A valine lay exposed on one helix of the target, the ferritin-like metal-binding protein YciE from Roseobacteraceae, and the aromatic rings of an 87-residue minibinder gathered around it. All the structures and binding changes described here were computed, and none was measured at the bench.

The target sequence: MKVNDFQDLYIAELSELRSVEAQMADHLGALATQATNTSLADAITAHRNATENHRDRIDTLLQGHGATAGDSHDDASMHAILAETDKWAEMIDDSNLRDAGLIASLQRMEHYEIAVLGTLASWASKLGYDHDATVLSGILEDDKVCDARLTQIAQNGIDTKLH

The starting binder: NEFEEEAEEILEEFEEAIEEAEDTAEDDDEYAAALVDLFDYASDKLKEAADRLNDDDFSFYYSDLVDRIFDALDEYGLNYFDVRYNR

Folding the sequences together gives this model.
Amino acid sequence: MKVNDFQDLYIAELSELRSVEAQMADHLGALATQATNTSLADAITAHRNATENHRDRIDTLLQGHGATAGDSHDDASMHAILAETDKWAEMIDDSNLRDAGLIASLQRMEHYEIAVLGTLASWASKLGYDHDATVLSGILEDDKVCDARLTQIAQNGIDTKLH
Amino acid sequence: NEFEEEAEEILEEFEEAIEEAEDTAEDDDEYAAALVDLFDYASDKLKEAADRLNDDDFSFYYSDLVDRIFDALDEYGLNYFDVRYNR
Repeated sequence: MKVNDFQDLYIAELSELRSVEAQMADHLGALATQATNTSLADAITAHRNATENHRDRIDTLLQGHGATAGDSHDDASMHAILAETDKWAEMIDDSNLRDAGLIASLQRMEHYEIAVLGTLASWASKLGYDHDATVLSGILEDDKVCDARLTQIAQNGIDTKLH
Repeated sequence: NEFEEEAEEILEEFEEAIEEAEDTAEDDDEYAAALVDLFDYASDKLKEAADRLNDDDFSFYYSDLVDRIFDALDEYGLNYFDVRYNR
């Protein structure tokens, strides 16, 4: 596929974002079972539910532009982040250390999403896609809430147990 | 500093408002919806204060605000994203 104009670029990156959300949604359930801290496990489960909603909303945006998930890129960056997350979880036996590593990986996922969403929301506005911009900004705010929750869990429940 | 004082006041007002909402809401769903509205209001006040005064400490107070709404909802077995999406 060749990107020929600004609309093509936006749709291509929106398709990448759909892959990001889908990969996370498929993986977060397993990650929740690996967490030992109860607040962390609950936060991951809640985040999976939000991510599934985000994936579906992005699908609707793509369909409105005449695109489908079958035409989407598979996002290589999220794939690599998830593989690294699994690798570190497998390498760490201590439950407190493993939870700390899991939070670090989850926050990397969130910050990748935040960067992509910020760009796409701005591009949607510039293209005159005001509905898209509103939806993407809402997803962006949800990701910021998730990131802030993970920071609080780390500081109050996990970092204090590291030695 | 002036931002820290304002941020602490915003968090205190949030705590007072959620206690009042708990007392006046007719059921858990009404309470949960009120909590999300109060969170959005407090969040907007924090963002406005950070833009005006000093944003060095914004993330710390924002994380604290998020923790407070998650804790309040957790007491009722409710999830922030489920409430926001009306599940």

That valine was target Val145, and the rings belonged to binder Phe39, Phe70, Tyr80 and Phe81. Nearby, binder Tyr62 and Val66 rested against target Ala148, while binder Lys47 and Asp67 formed salt bridges with target Glu141 and Arg149, respectively. Each trial made one replacement in the parent sequence, meaning the best design up to that point.

## Trial 1: position 47

Lys47→Tyr, in the binder's second helix, was predicted to be harmless, though it offered no gain and was not kept. The lysine had paired with target Glu141, whereas the tyrosine only grazed Glu141 and Lys144. That particular salt bridge apparently contributed little.

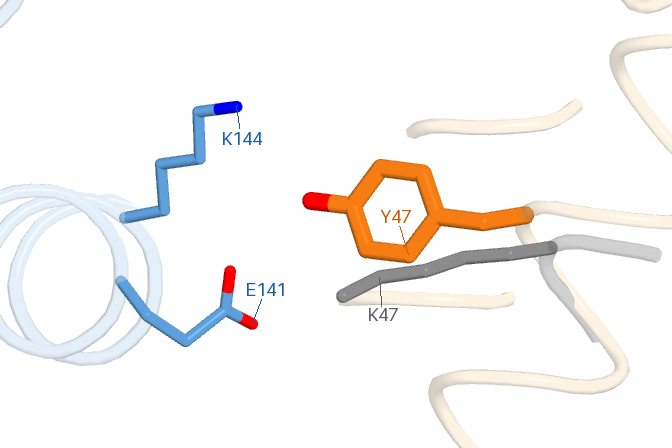
Lys47→Tyr beside target Glu141 and Lys144, with the old side chain in gray, the new one in orange and target residues in blue. Here and below, any dashes link polar atoms that lie close in one sampled model; the text follows the consensus of the predictions, so the two can differ.

## Trial 2: position 87

Arg87→Gln, at the binder's tail, was expected to leave affinity about the same. Neither side chain made lasting contact with the target, which probably explained the indifference. The parent sequence stood.

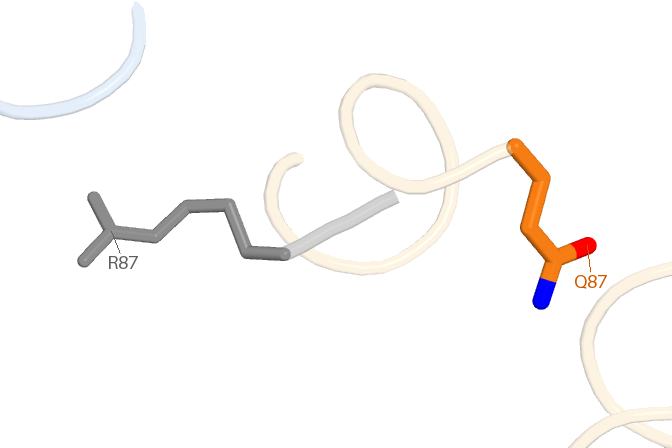
Arg87→Gln, with the old binder laid onto the new pose and no target residue near enough to draw.

## Trial 3: position 62

Tyr62→Leu, in the third helix, was predicted to be harmful and was set aside. The tyrosine had lain against target Ala148, but the leucine found no steady partner. Elsewhere, binder Asp71 gained a salt bridge to target Arg149 and binder Asp82 a hydrogen bond to target Asn49, while binder Lys47 lost its bridge. The new polar contacts seemingly could not make up for these losses.

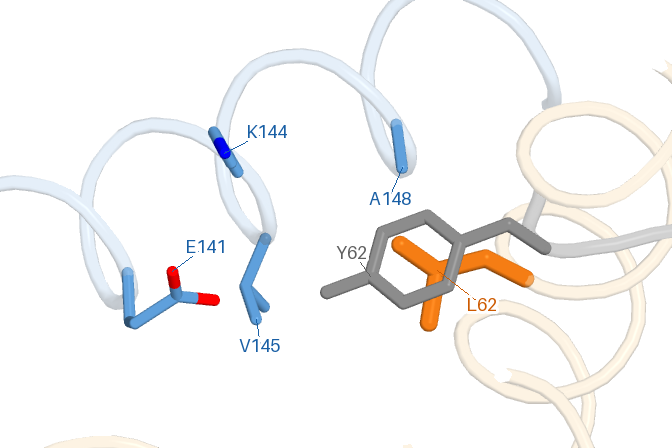
Tyr62→Leu with target Glu141, Lys144, Val145 and Ala148.

## Trial 4: position 81

Phe81→Ile, in the fourth helix, was expected to reduce affinity sharply. The phenylalanine had spanned two target helices, touching Ala46 and Ala50 on one and Asp142, Val145 and Cys146 on the other. With isoleucine, the binder could not be placed reliably. A shorter, branched side chain probably could not fill that space, and Phe81 stayed.

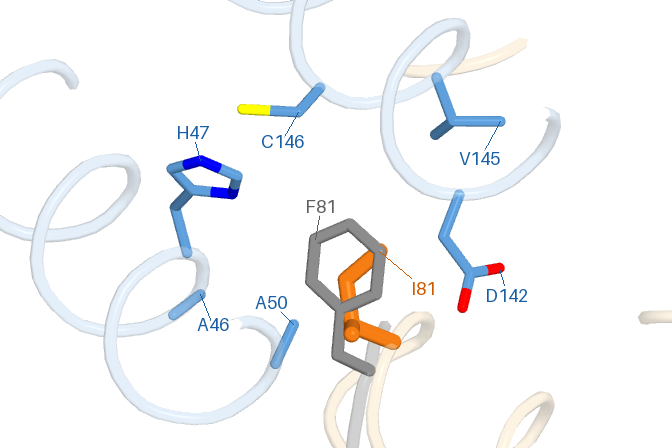
Phe81→Ile among target Ala46, Ala50, Asp142, Val145 and Cys146.

## Trial 5: position 70

Phe70→His, in the third helix, was predicted to be very harmful and was discarded. The phenyl ring had covered target Val145 and Arg149, and without it no dependable binding arrangement emerged. Histidine is smaller and more polar, so it was presumably a poor partner for a valine and the hydrocarbon stem of an arginine.

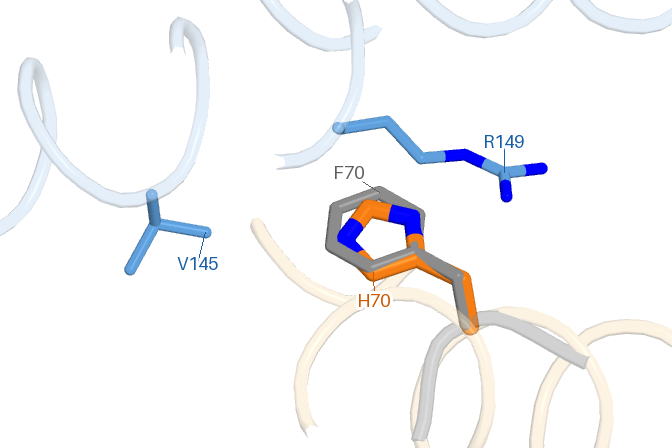
Phe70→His laid onto the earlier design's pose, with target Val145 and Arg149.

## Trial 6: position 63

Ser63→Val, also in the third helix, was expected to enhance affinity. The serine had merely brushed target Ala148, Thr151 and Gln152, and the valine settled against them. Its methyl groups likely filled a gap that the small hydroxyl side chain had left open. Val63 entered the parent sequence.

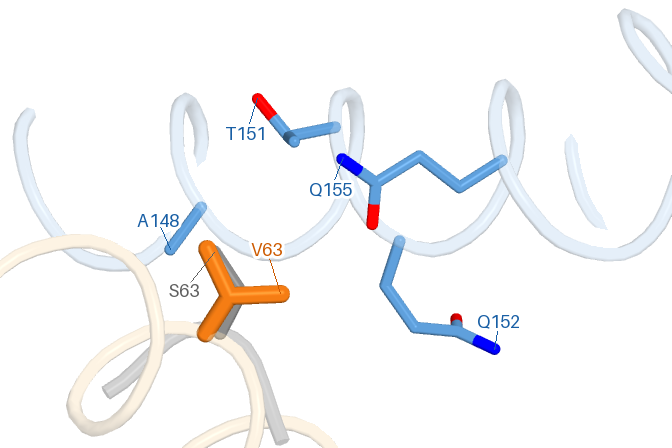
Ser63→Val facing target Ala148, Thr151, Gln152 and Gln155.

## Trial 7: position 74

Asp74→Ser, farther along the same helix, made no appreciable difference to predicted affinity. The aspartate had only skimmed target Arg149, and the serine had no stable contact, so there seemed little to lose in this background. Asp74 remained.

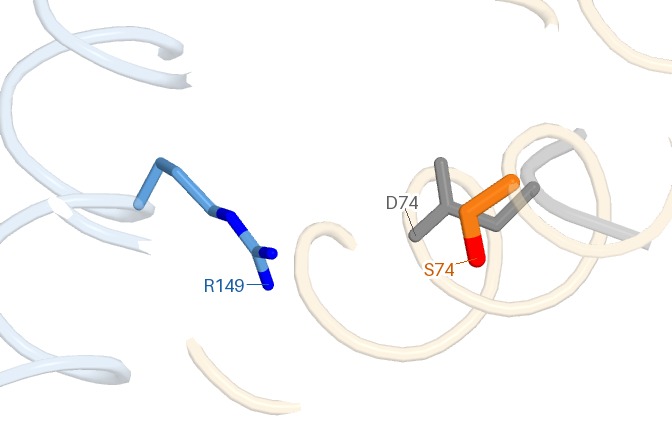
Asp74→Ser near target Arg149.

## Trial 8: position 80

A large reduction in affinity was expected from Tyr80→Ala, in the fourth helix. The tyrosine had leaned on target Val145, and cutting it back to a methyl group left the binder's placement uncertain. The ring may have helped enclose the valine, braced the binder's own helices, or both. It was retained.

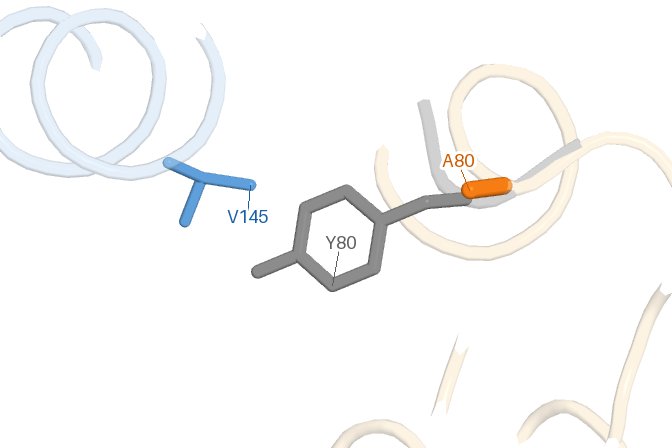
Tyr80→Ala laid onto the earlier design's pose, with target Val145.

## Trial 9: position 85

Tyr85→Leu, later in the fourth helix, was predicted to be harmless but did not displace the parent sequence. The tyrosine had rested on target Ala50 and Asn53 and hydrogen-bonded to His54 and Asp142, while the leucine kept only the Asn53 contact. Those hydrogen bonds may have been worth little, since water can satisfy the same groups.

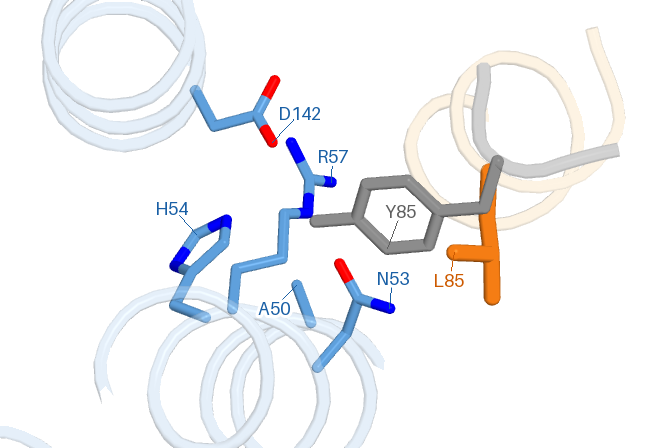
Tyr85→Leu with target Ala50, Asn53, His54, Arg57 and Asp142.

## Trial 10: position 62

Tyr62→Ser was expected to reduce affinity greatly and was rejected. In this parent sequence, the third-helix ring lay across target Lys144 and Ala148. Serine held on to neither, although binder Val66 gained contact with target Val145. Taken with the leucine result, this suggested that the position needed the reach and breadth of a ring.

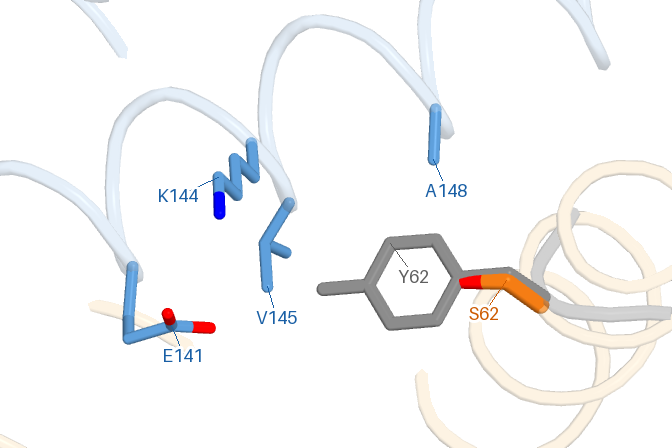
Tyr62→Ser with target Glu141, Lys144, Val145 and Ala148.

## Trial 11: position 81

Phe81→Leu was predicted to be strongly harmful, so the fourth helix kept its phenylalanine. The leucine still touched target Ala50 and Asp142 but lost Ala46 and Cys146, while binder Tyr85 gained packing against target His54 and Asp142. Since isoleucine had also fared badly, hydrophobicity alone appeared insufficient, and the ring's size and flat shape probably mattered.

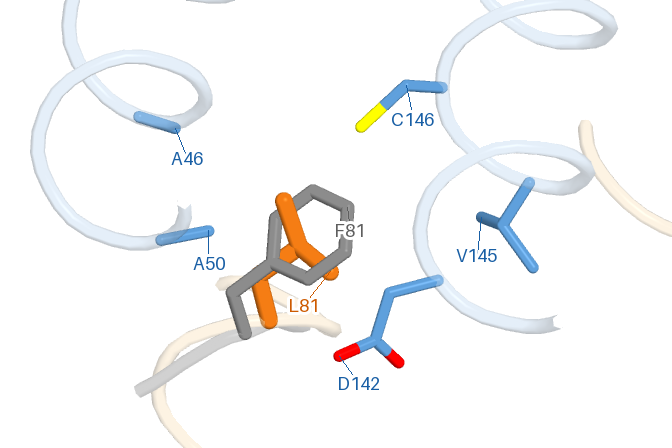
Phe81→Leu among target Ala46, Ala50, Asp142, Val145 and Cys146.

## Trial 12: position 66

With Val66→Pro, predicted affinity fell steeply. The valine had nestled against target Ala148 and Arg149, and the variant gave no trustworthy model of the complex. Proline lacks the backbone amide hydrogen that helices rely on, so it may have distorted the third helix, which carried much of the interface. The replacement was dropped.

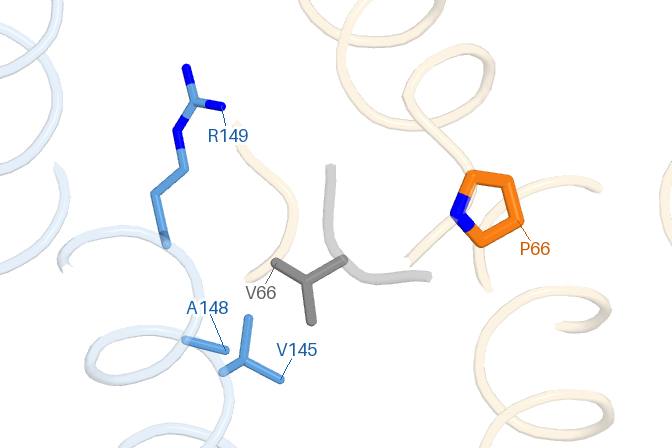
Val66→Pro laid onto the earlier design's pose, with target Val145, Ala148 and Arg149.

## Trial 13: position 43

Ser43→Arg, in the second helix, was predicted to be helpful and was carried forward. The serine had made no persistent contact, but the long, positive arginine reached target Glu141 and formed a salt bridge. Binder Lys47's bridge to the same glutamate had seemed dispensable, so the value of such a pair may have depended on its geometry.

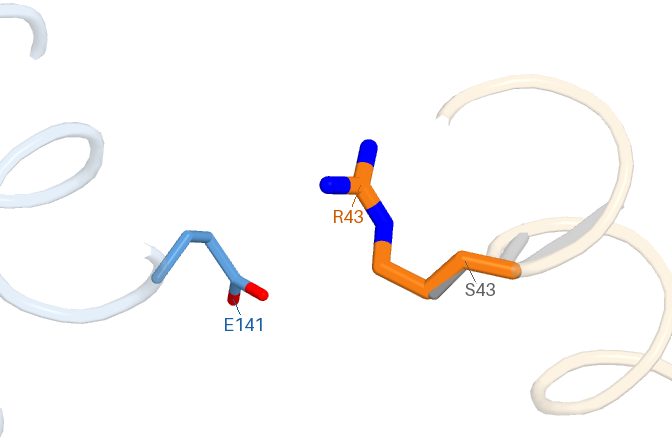
Ser43→Arg beside target Glu141.

## Trial 14: position 67

Asp67→Gly, in the third helix, was expected to enhance affinity and joined the parent sequence. The aspartate had bridged to target Arg149 and pressed against Gln152, whereas glycine scarcely met either. Meanwhile, binder Asp74 took up a salt bridge with Arg149, and Asn79, in a binder loop, came to rest on target Ala46. Glycine usually destabilizes a helix, but removing this side chain perhaps let the surfaces settle together more favorably.

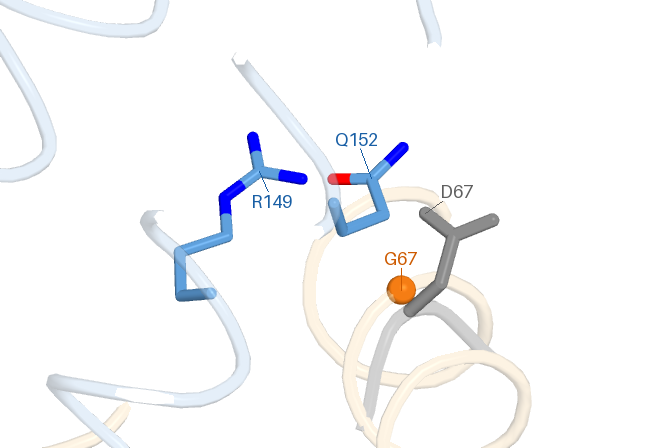
Asp67→Gly with target Arg149 and Gln152.

## Trial 15: position 39

Phe39→Met, in the second helix, was predicted to be harmful and was not adopted. Both side chains touched target Val145, so that contact alone did not explain the result. Elsewhere, binder Arg84 gained a salt bridge to target Asp142, and binder Asp74 came close to the like-charged target Asp42. That repulsion, or methionine's greater flexibility, might have contributed.

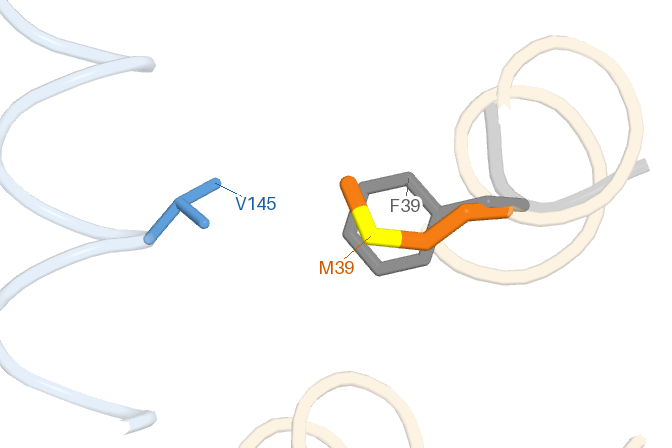
Phe39→Met beside target Val145.

## Trial 16: position 66

Val66→Trp was expected to reduce affinity severely, leaving the parent sequence unchanged. Valine had fitted between the third helix and target Ala148 and Arg149, but with tryptophan no convincing bound position was found. The bulky indole probably had too little room at such a close approach.

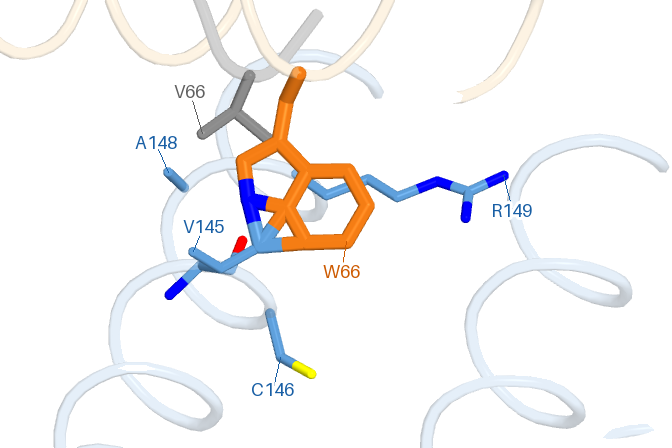
Val66→Trp with target Val145, Cys146, Ala148 and Arg149.

## The resulting design

The best design overall came from trial 14 and combined Ser43→Arg, Ser63→Val and Asp67→Gly. It was predicted to bind far better than the starting binder, and its interface was modelled with confidence.

Its sequence: NEFEEEAEEILEEFEEAIEEAEDTAEDDDEYAAALVDLFDYARDKLKEAADRLNDDDFSFYYVDLVGRIFDALDEYGLNYFDVRYNR

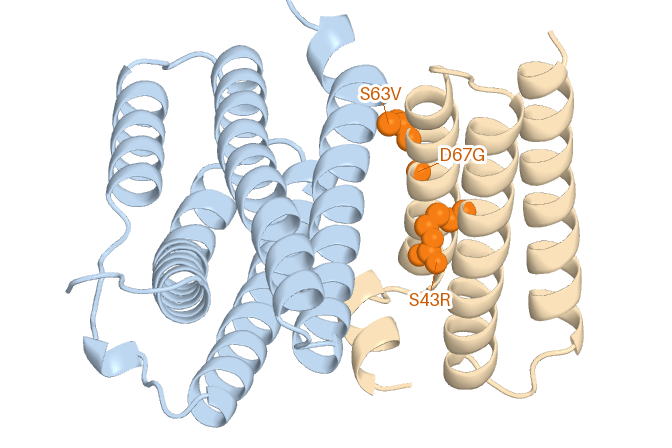
The whole final complex, with the target in pale blue, the binder in pale orange and side chains that differ from the start as orange spheres.

So what did this target want? Above all, the predictions favored aromatic rings around target Val145 and its neighbors: binder Phe81 spanning the two target helices, Phe70 and Tyr80 against the valine, and Tyr62 over Lys144 and Ala148, with a smaller preference for Phe39. Beside target Ala148, they favored compact hydrophobic side chains, with valine at binder positions 63 and 66.

The predicted preferences among charged positions were more dependent on context. Arginine was favored at binder position 43, although its bridge to target Glu141 was not among the final model's steady contacts. Glycine was favored over aspartate at 67, with binder Asp71 and Asp74 pairing with target Arg149 in the final design. Binder positions 47, 74, 85 and 87 each tolerated the one replacement tried. What the predictions argued against was trading the central rings for smaller, aliphatic or more polar side chains, and putting either proline or a bulky ring at position 66.